Engineer: The target is an alpha/beta-hydrolase from Agaricomycetes, possibly a single domain. Its site consists of strands and the neighbouring helices and loops.

Target sequence: MRSRWKSDFPSRAPPSQSPDRGYTQTSTNATKYILRSPPPTAPREVPTPLVFLSASAWDKESEKGMTSFASMFAEKGYTCLEIDLAKPESATTSEALMHHFEQELRSHVRLAAIPFAPVIVSRSTGSLIAQTYISSNPARGLIMINPPANNDSVPEMLLPTPLEEFNYEPKFPIAVLGRKAELDAWRKGSRLGQDDRVDIFEVGDTEGQDALYRMEVWMDEIGV

Starting minibinder, 64 residues: MEYDYYYFADLEAKNGPKIFVKAPSPSDEGAEETFEEILEEVARDQGGPENLKLLSKRSAREPR

Folding the sequences together gives this model.
Amino acid sequence: MRSRWKSDFPSRAPPSQSPDRGYTQTSTNATKYILRSPPPTAPREVPTPLVFLSASAWDKESEKGMTSFASMFAEKGYTCLEIDLAKPESATTSEALMHHFEQELRSHVRLAAIPFAPVIVSRSTGSLIAQTYISSNPARGLIMINPPANNDSVPEMLLPTPLEEFNYEPKFPIAVLGRKAELDAWRKGSRLGQDDRVDIFEVGDTEGQDALYRMEVWMDEIGV
Amino acid sequence: MEYDYYYFADLEAKNGPKIFVKAPSPSDEGAEETFEEILEEVARDQGGPENLKLLSKRSAREPR
């Protein structure tokens, strides 16, 4: 096995690769962004970008599956933006928190300079960020994996103050994926739970192949 | 003034996607080891480091 990045590093060759020099550094809570452009051998080219959204510093559940999904969809011909949002230093209300996340997401979606509205893939309370975003920004579609049943059900640790329920109309494709118990709760408690414009899919595994397959089929059905 | 620090990398996967990374760094110079950890994460997703070519690497800072 050969390591390409050692041979491709700049002329400031490492004075040492000793663990005692590099691993003591403290990571900052800053947004991570990975753009995957599809290979030339992909079976098709899809102009609509996919955003795989997480905010792991805020809700660790939001990141589950996202790297694998972004990688696999890029192989299928999608431009994939994997965005893990930084947690703001000082948001004291849930509204301010969502506003900060939305601005950060918007800034990073724009970084790709792709002139098509994205499909946003979100998970857990990351779906609150996605819904905040699509309330004021264009979207081609929205996927919510295991979303909270409603904003009041979200623990105070994640939403420090009550958050008003969203009021956007589902005028673009929306899919909700979850296991049976989570979907039953979502149907009962959510604003959109009885709205027949929202597609709902029970999956056995929300982080792996079941969810991946369902999302791929759904994207085909909506023309993405 | 306070700054957020980032590494930027352009990579090419063998018969796979072109990959652009903007990732946090502990400092404006960034440690080579932190950057290698990020590249190892990306390499795992692409089937191993032998499947990646590093096209460019740089660091930058942005006002917080």
């Amino acid at each position: 096995m050969r390591s390409r990045w050692k041979s491709d590093f700049p002329s400031r060759a490492p004075p040492s690769q000793s663990p005692d020099r590099g691993y003591t550094q403290t990571s900052t809570n800053a947004t991570k962004y990975i753009l995957r452009s599809p290979p030339p051998t992909a079976p098709r080219e899809v102009p609509t970008p996919l955003v795989f959204l997480s905010a792991s510093a805020w809700d660790k559940e939001s990141e589950k599956g996202m790297t694998s999904f972004a990688s696999m969809f890029a192989e299928k011909g999608y431009t994939c933006l994997e965005i893990d949002l930084a947690k703001p230093e000082s948001a004291t209300t849930s509204e301010a928190l969502m506003h900060h996340f939305e601005q950060e997401l918007r800034s990073h979606v724009r970084l790709a300079a792709i002139p098509f509205a994205p499909v946003i893939v979100s998970r857990s309370t990351g779906s609150l960020i996605a819904q905040t975003y699509i309330s004021s920004n264009p979207a081609r579609g929205l996927i919510m994996i295991n979303p909270p049943a409603n904003n009041d059900s979200v623990p105070e640790m994640l939403l420090p103050t009550p958050l008003e329920e969203f009021n956007y109309e589902p005028k673009f494709p929306i899919a909700v994926l979850g296991r049976k118990a989570e979907l039953d709760a979502w149907r009962k408690g959510s604003r959109l739970g009885q709205d027949d414009r929202v597609d709902i899919f029970e999956v056995g595994d929300t982080e792996g192949q079941d969810a991946l397959y369902r999302m791929e089929v759904w994207m085909d059905e909506i023309g993405v | 003034m306070e700054y957020d620090y980032y590494y930027f990398a352009d990579l090419e996967a063998k018969n796979g996607p072109k990959i652009f990374v903007k990732a946090p760094s502990p400092s404006d110079e960034g440690a080579e080891e932190t950057f290698e950890e990020i590249l190892e994460e990306v390499a795992r997703d692409q089937g191993g480091p032998e499947n990646l070519k590093l096209l460019s690497k740089r660091s930058a800072r942005e006002p917080r």

Analyst: All structures and binding outcomes here are computed, not measured. Each step changes the reference, meaning the best design so far.

Engineer: Is Lys22Met, in the binder's second strand, harmful or helpful?

Analyst: Neither, by prediction, so the reference stays. Both residues lie against target Tyr33 and share a backbone hydrogen bond with it. Methionine also reaches target Leu111, but the pose shifts and trades contacts elsewhere.

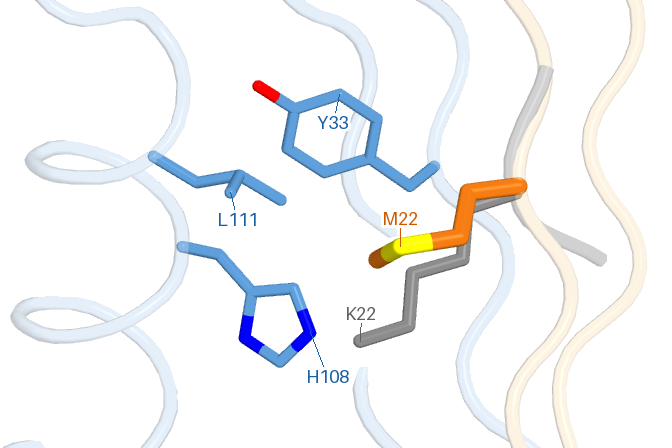
Lys22Met beside target Tyr33, His108 and Leu111, with the old side chain gray, the new orange and target residues blue. Dashes in these pictures mark polar contacts in a single prediction; some don't hold up in repeat predictions, and the text doesn't count them.

Engineer: Tighter or looser binding after Ile19Thr, in the same strand?

Analyst: Far looser, as modelled, so isoleucine stays. Either residue only grazes target Ile34, Leu35 and Arg36, while binder Pro49 loses target Trp5. Those contacts hardly explain the drop; polar threonine may unsettle hydrophobic packing around the strand.

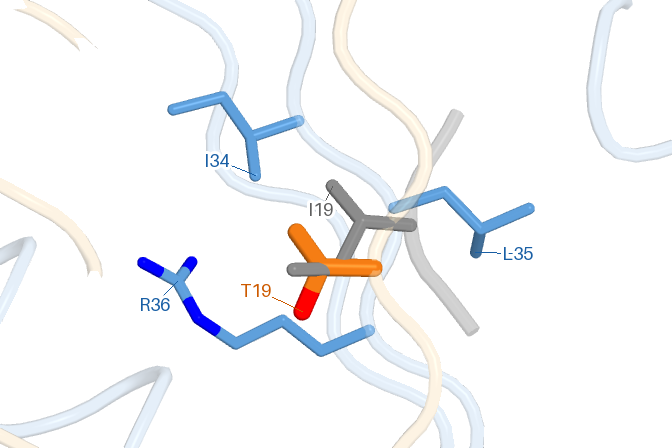
Ile19Thr with target Ile34, Leu35 and Arg36.

Engineer: What does Glu50Trp, in a binder loop, do to the strength of the complex?

Analyst: It greatly weakens the predicted complex and is dropped. Glutamate has no lasting target contact, and the tryptophan variant cannot be placed reliably, leaving the cause unclear.

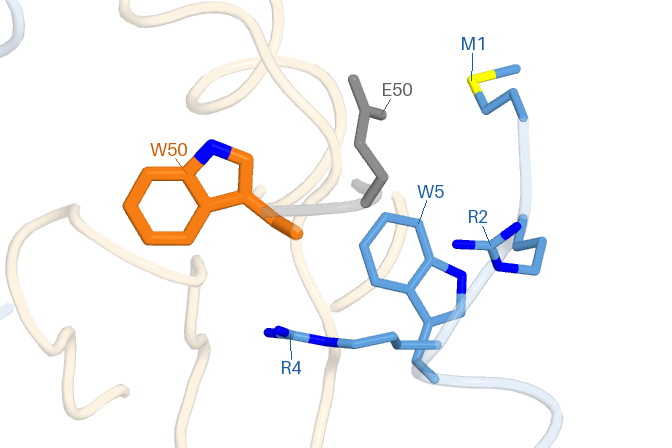
Glu50Trp overlaid on the earlier pose, near target Arg2, Arg4 and Trp5.

Engineer: Is it true that Lys22Ala would leave binding unaffected?

Analyst: Yes, essentially, in the prediction, and the reference stands. Alanine keeps the backbone bond and packing with target Tyr33, suggesting that the lysine's charge and length are dispensable.

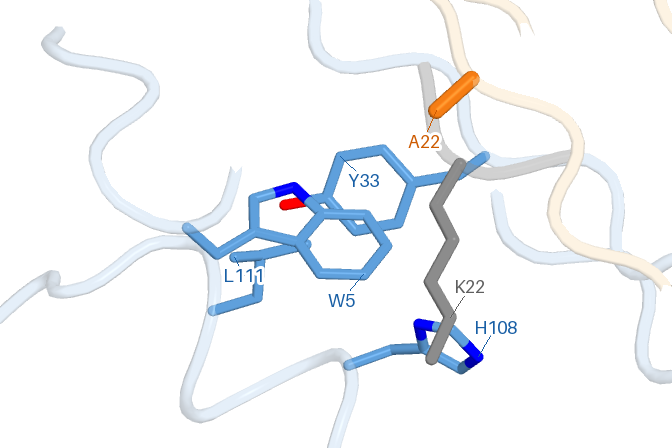
Lys22Ala with target Tyr33, His108 and Leu111.

Engineer: Estimate whether Ala31Leu, in the binder's helix, improves, impairs or maintains binding.

Analyst: It likely maintains predicted binding, so alanine stays. Neither side chain consistently meets the target, so the added hydrophobic bulk seems to find no partner there.

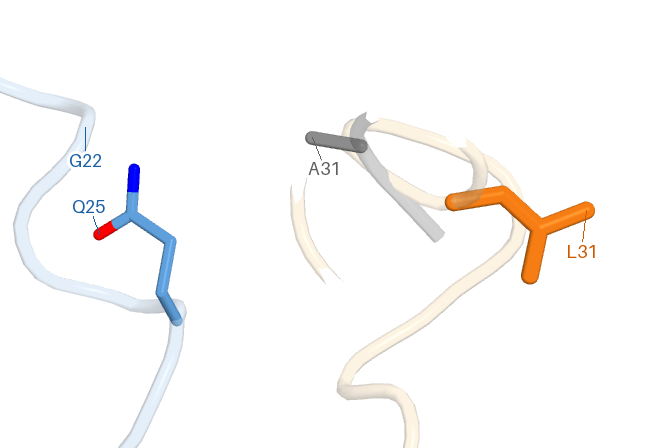
Ala31Leu with target Gly22 and Gln25.

Engineer: Is Pro17Met, in the second strand, harmful or helpful?

Analyst: Helpful, by prediction, and it becomes the reference. Proline only brushes target Ser37, Pro38, Pro39 and Ala74. Methionine settles against target Arg36, Pro39, Ala74 and Glu75, probably because its flexible chain spans the gap between strand and helix. Binder Asn15 also gains target Pro39, although binder Asp45 loses its salt bridge to target Arg36.

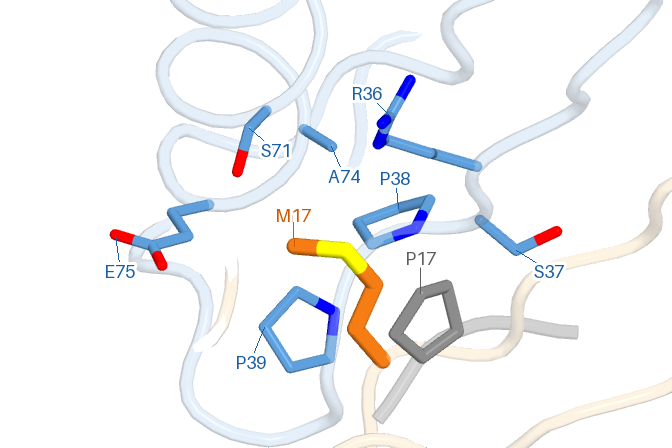
Pro17Met with target Arg36, Pro39, Ala74 and Glu75.

Engineer: Tighter or looser after Tyr5Ile, in the first strand?

Analyst: Neither, really, as computed, so tyrosine stays. Its ring rests on target Pro14, whereas isoleucine just skims target Thr24. That ring contact appears to contribute little.

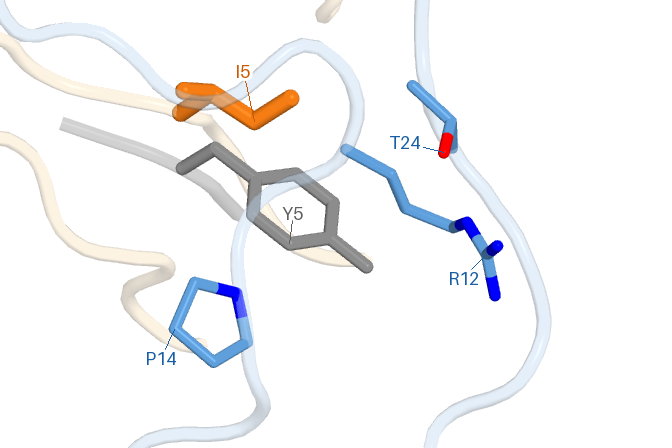
Tyr5Ile with target Arg12, Pro14 and Thr24.

Engineer: What does Thr34Ile, in the helix, do to the complex's strength?

Analyst: Nothing notable is predicted, and the reference holds. Threonine grazes target Ser27, while isoleucine leans on target Thr28. A small polar partner may offer little reward for extra hydrophobic surface.

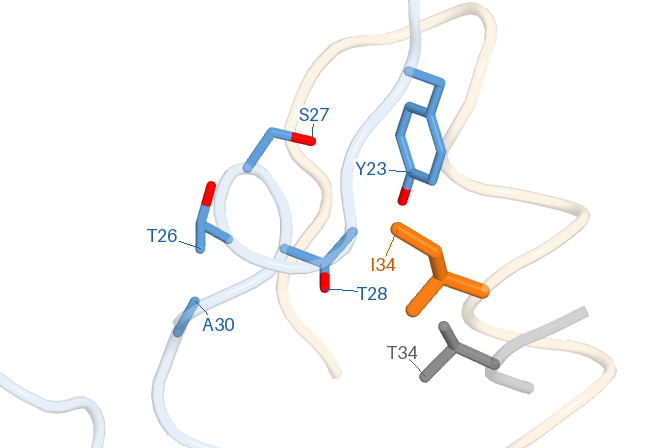
Thr34Ile with target Ser27, Thr28 and Ala30.

Engineer: Would Ser25Glu, in the second strand, leave binding unaffected?

Analyst: Essentially yes, in the model, so serine remains. Its hydrogen bond to target Arg12 disappears, and glutamate finds no stable replacement. An opposite charge nearby does not guarantee a salt bridge.

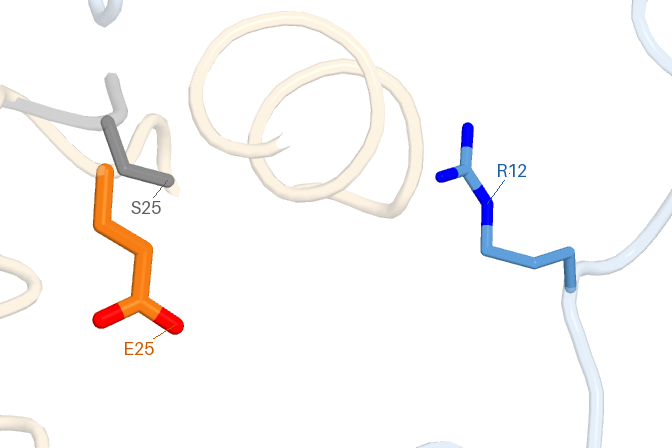
Ser25Glu with target Arg12.

Engineer: With binder Met17 in place, does Lys22Met improve, impair or maintain binding?

Analyst: It likely improves predicted binding and joins the reference. The backbone bond and packing with target Tyr33 persist. As the pose shifts, binder Asn15 gains a hydrogen bond to target Glu75 and binder Pro24 leaves target Ala30. Since this change is neutral in the starting design, the benefit may depend on how Met17 seats the strand.

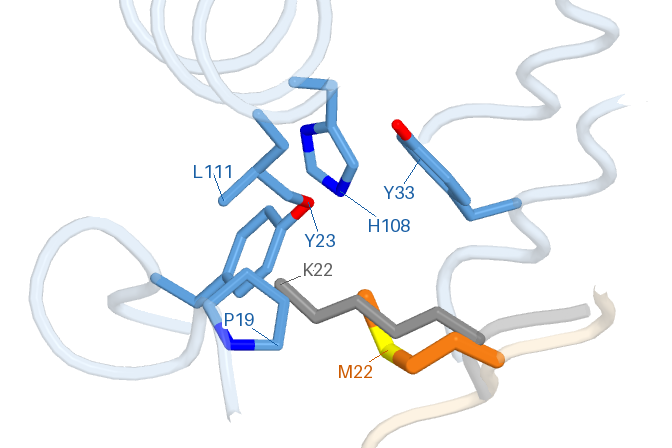
Lys22Met with target Tyr23, Tyr33, His108 and Leu111.

Engineer: Is Lys57Ile, in the third strand, harmful or helpful?

Analyst: Neither, the model suggests, so lysine stays. Both touch target Phe9. Isoleucine gives up a hydrogen bond to the backbone of target Trp5 for packing against target Asp8 and Pro10, plausibly an even exchange, though other contacts move too.

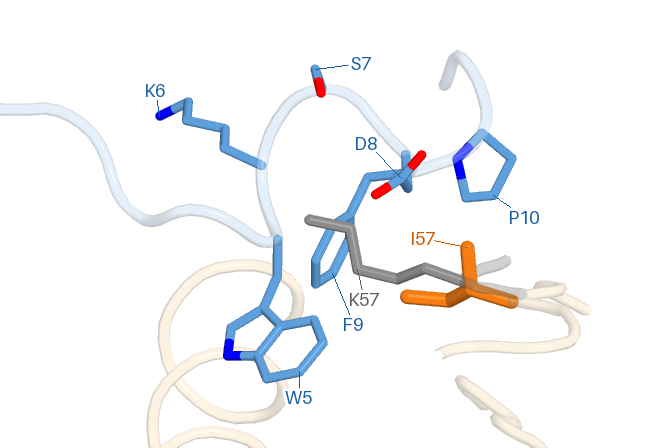
Lys57Ile with target Trp5, Asp8, Phe9 and Pro10.

Engineer: Tighter or looser after Leu52Ala, also in the third strand?

Analyst: Neither, by prediction, and the reference is unchanged. Shortening leucine removes its contact with target Trp5, and binder Glu40 loses that ring too. Other binder residues around the tryptophan may make these contacts expendable.

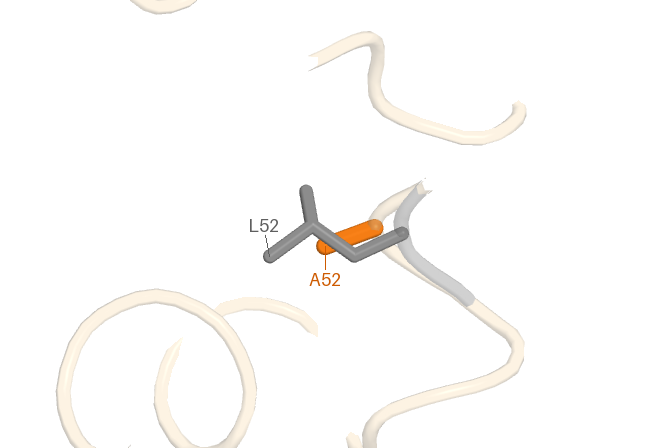
Leu52Ala, with the old binder overlaid on the new pose and no target residue near enough to draw.

Engineer: What does Met17Leu do to the strength of the complex?

Analyst: It weakens it in the prediction, so methionine stays. Leucine meets target Pro38 and Pro39 but gives up Arg36, Ala74 and Glu75, and binder Ile19 also loses target Arg36. Together with proline's result, this suggests that reach and shape matter beyond hydrophobicity: branched leucine seems too short to engage the target helix.

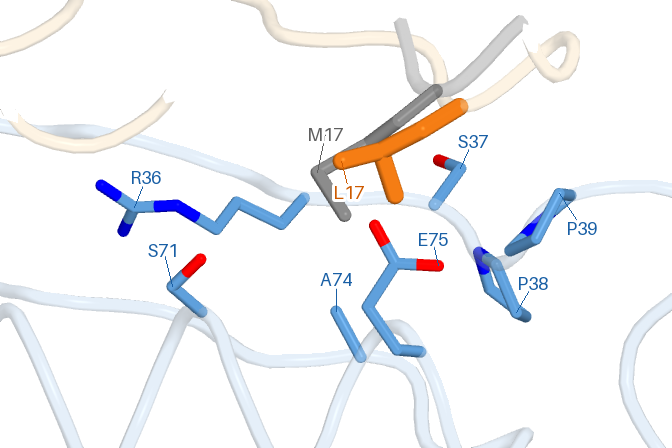
Met17Leu with target Arg36, Pro38, Pro39, Ala74 and Glu75.

Engineer: Is it true that Ile38Gln, in the helix, would leave binding unaffected?

Analyst: Yes, essentially, as computed, so isoleucine remains. Glutamine still lies against target Lys32 and adds a hydrogen bond to the backbone of target Tyr33. The cost of stripping water from its amide, or packing lost at target Trp5, may cancel that gain.

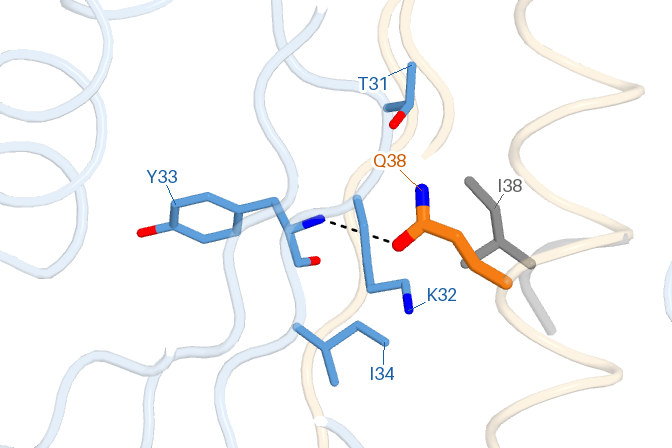
Ile38Gln with target Lys32, Tyr33 and Ile34.

Engineer: Estimate whether Glu36Asp, also in the helix, improves, impairs or maintains binding.

Analyst: It is expected to maintain it, and the reference stands. Glutamate rests against target Lys6, while the shorter aspartate only brushes target Trp5. The charge is preserved, and the lost packing looks peripheral.

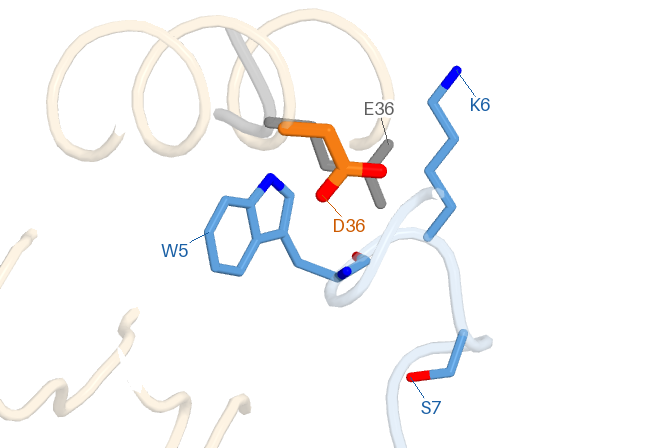
Glu36Asp with target Trp5, Lys6 and Ser7.

Engineer: Is Pro24Lys, in the second strand, harmful or helpful?

Analyst: Helpful, by prediction, and it enters the reference. Proline rests on target Thr31 but has no backbone amide hydrogen to donate. Lysine forms a backbone hydrogen bond with that threonine and a salt bridge to target Glu104. The binder's helix also gains packing through Thr34 and Ile38, though binder Asp28 loses its salt bridge to target Arg12. Longer strand pairing and the new charge may both help; this step cannot separate them.

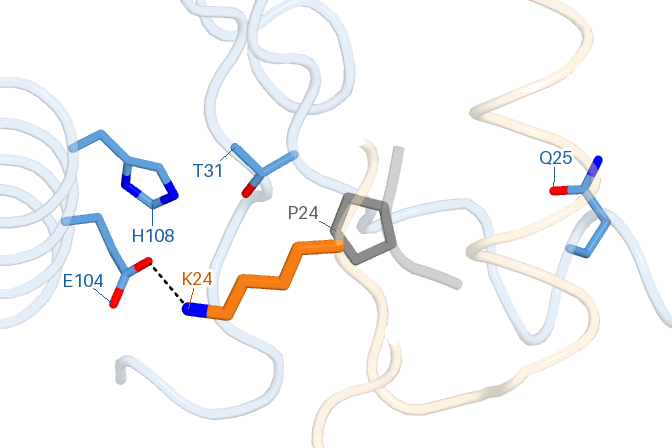
Pro24Lys with target Thr31, Glu104 and His108.

Engineer: Tighter or looser after Pro49Glu, in a loop?

Analyst: Neither, really, as modelled, so proline stays. Both residues sit against target Trp5, which suggests that glutamate's methylene groups can stand in for the proline ring.

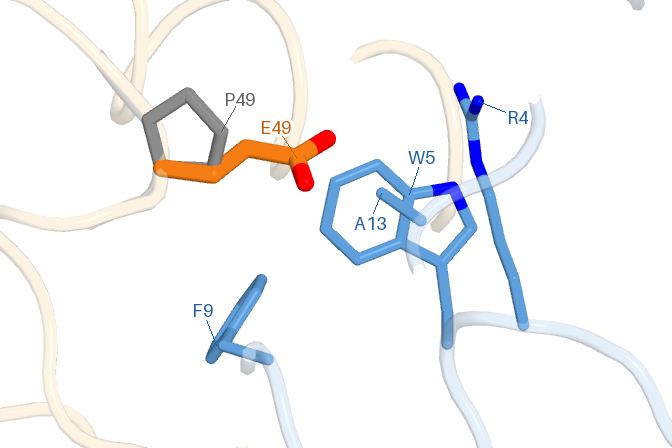
Pro49Glu near target Arg4, Trp5 and Phe9, with the old binder overlaid on the new pose.

Engineer: What does Pro26Leu, in the loop after the second strand, do to the complex's strength?

Analyst: Nothing notable in the prediction, and it is not kept. Proline skims target Asn29 and Glu89, while leucine presses more fully against Glu89. A charged loop residue is probably a poor partner for a hydrophobic side chain.

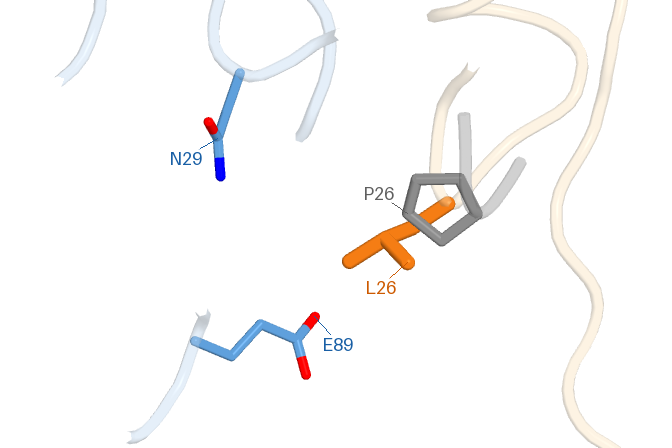
Pro26Leu with target Asn29 and Glu89.

Engineer: Which design ranks best overall?

Analyst: Pro17Met/Lys22Met/Pro24Lys, which is predicted to bind far better than the start and has a confidently modelled interface.

Its sequence: MEYDYYYFADLEAKNGMKIFVMAKSPSDEGAEETFEEILEEVARDQGGPENLKLLSKRSAREPR

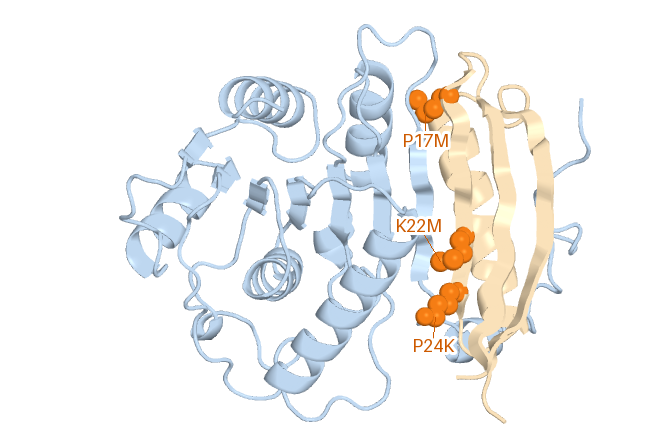
The whole final complex, with the target pale blue, the binder pale orange and side chains that differ from the start as orange spheres.

Engineer: What does this target want from a binder?

Analyst: The predictions favor a strand paired along the target's own, with binder Lys18, Phe20, Met22 and Lys24 bonding through their backbones to target Ser37, Leu35, Tyr33 and Thr31. On that binder strand they favor long, flexible methionine at 17, hydrophobic isoleucine at 19, and at 24 a residue offering both a backbone donor and a positive charge toward target Glu104. Methionine at 22 helps with Met17 present.

The binder's helix supports the pairing: Ile38 and Val42 cover target Ile34, Glu41 forms a salt bridge with target Lys32, and Asp45 hydrogen bonds to target Ser71. Binder Leu11, Leu39, Pro49, Leu52 and Leu54 surround target Trp5, though positions 49 and 52 each tolerate a substitution.

The predictions disfavor proline or leucine at binder position 17, threonine at 19, proline at 24 and tryptophan at 50. Extra hydrophobic surface at binder positions 26, 31, 34 or 57 brings no clear computed gain.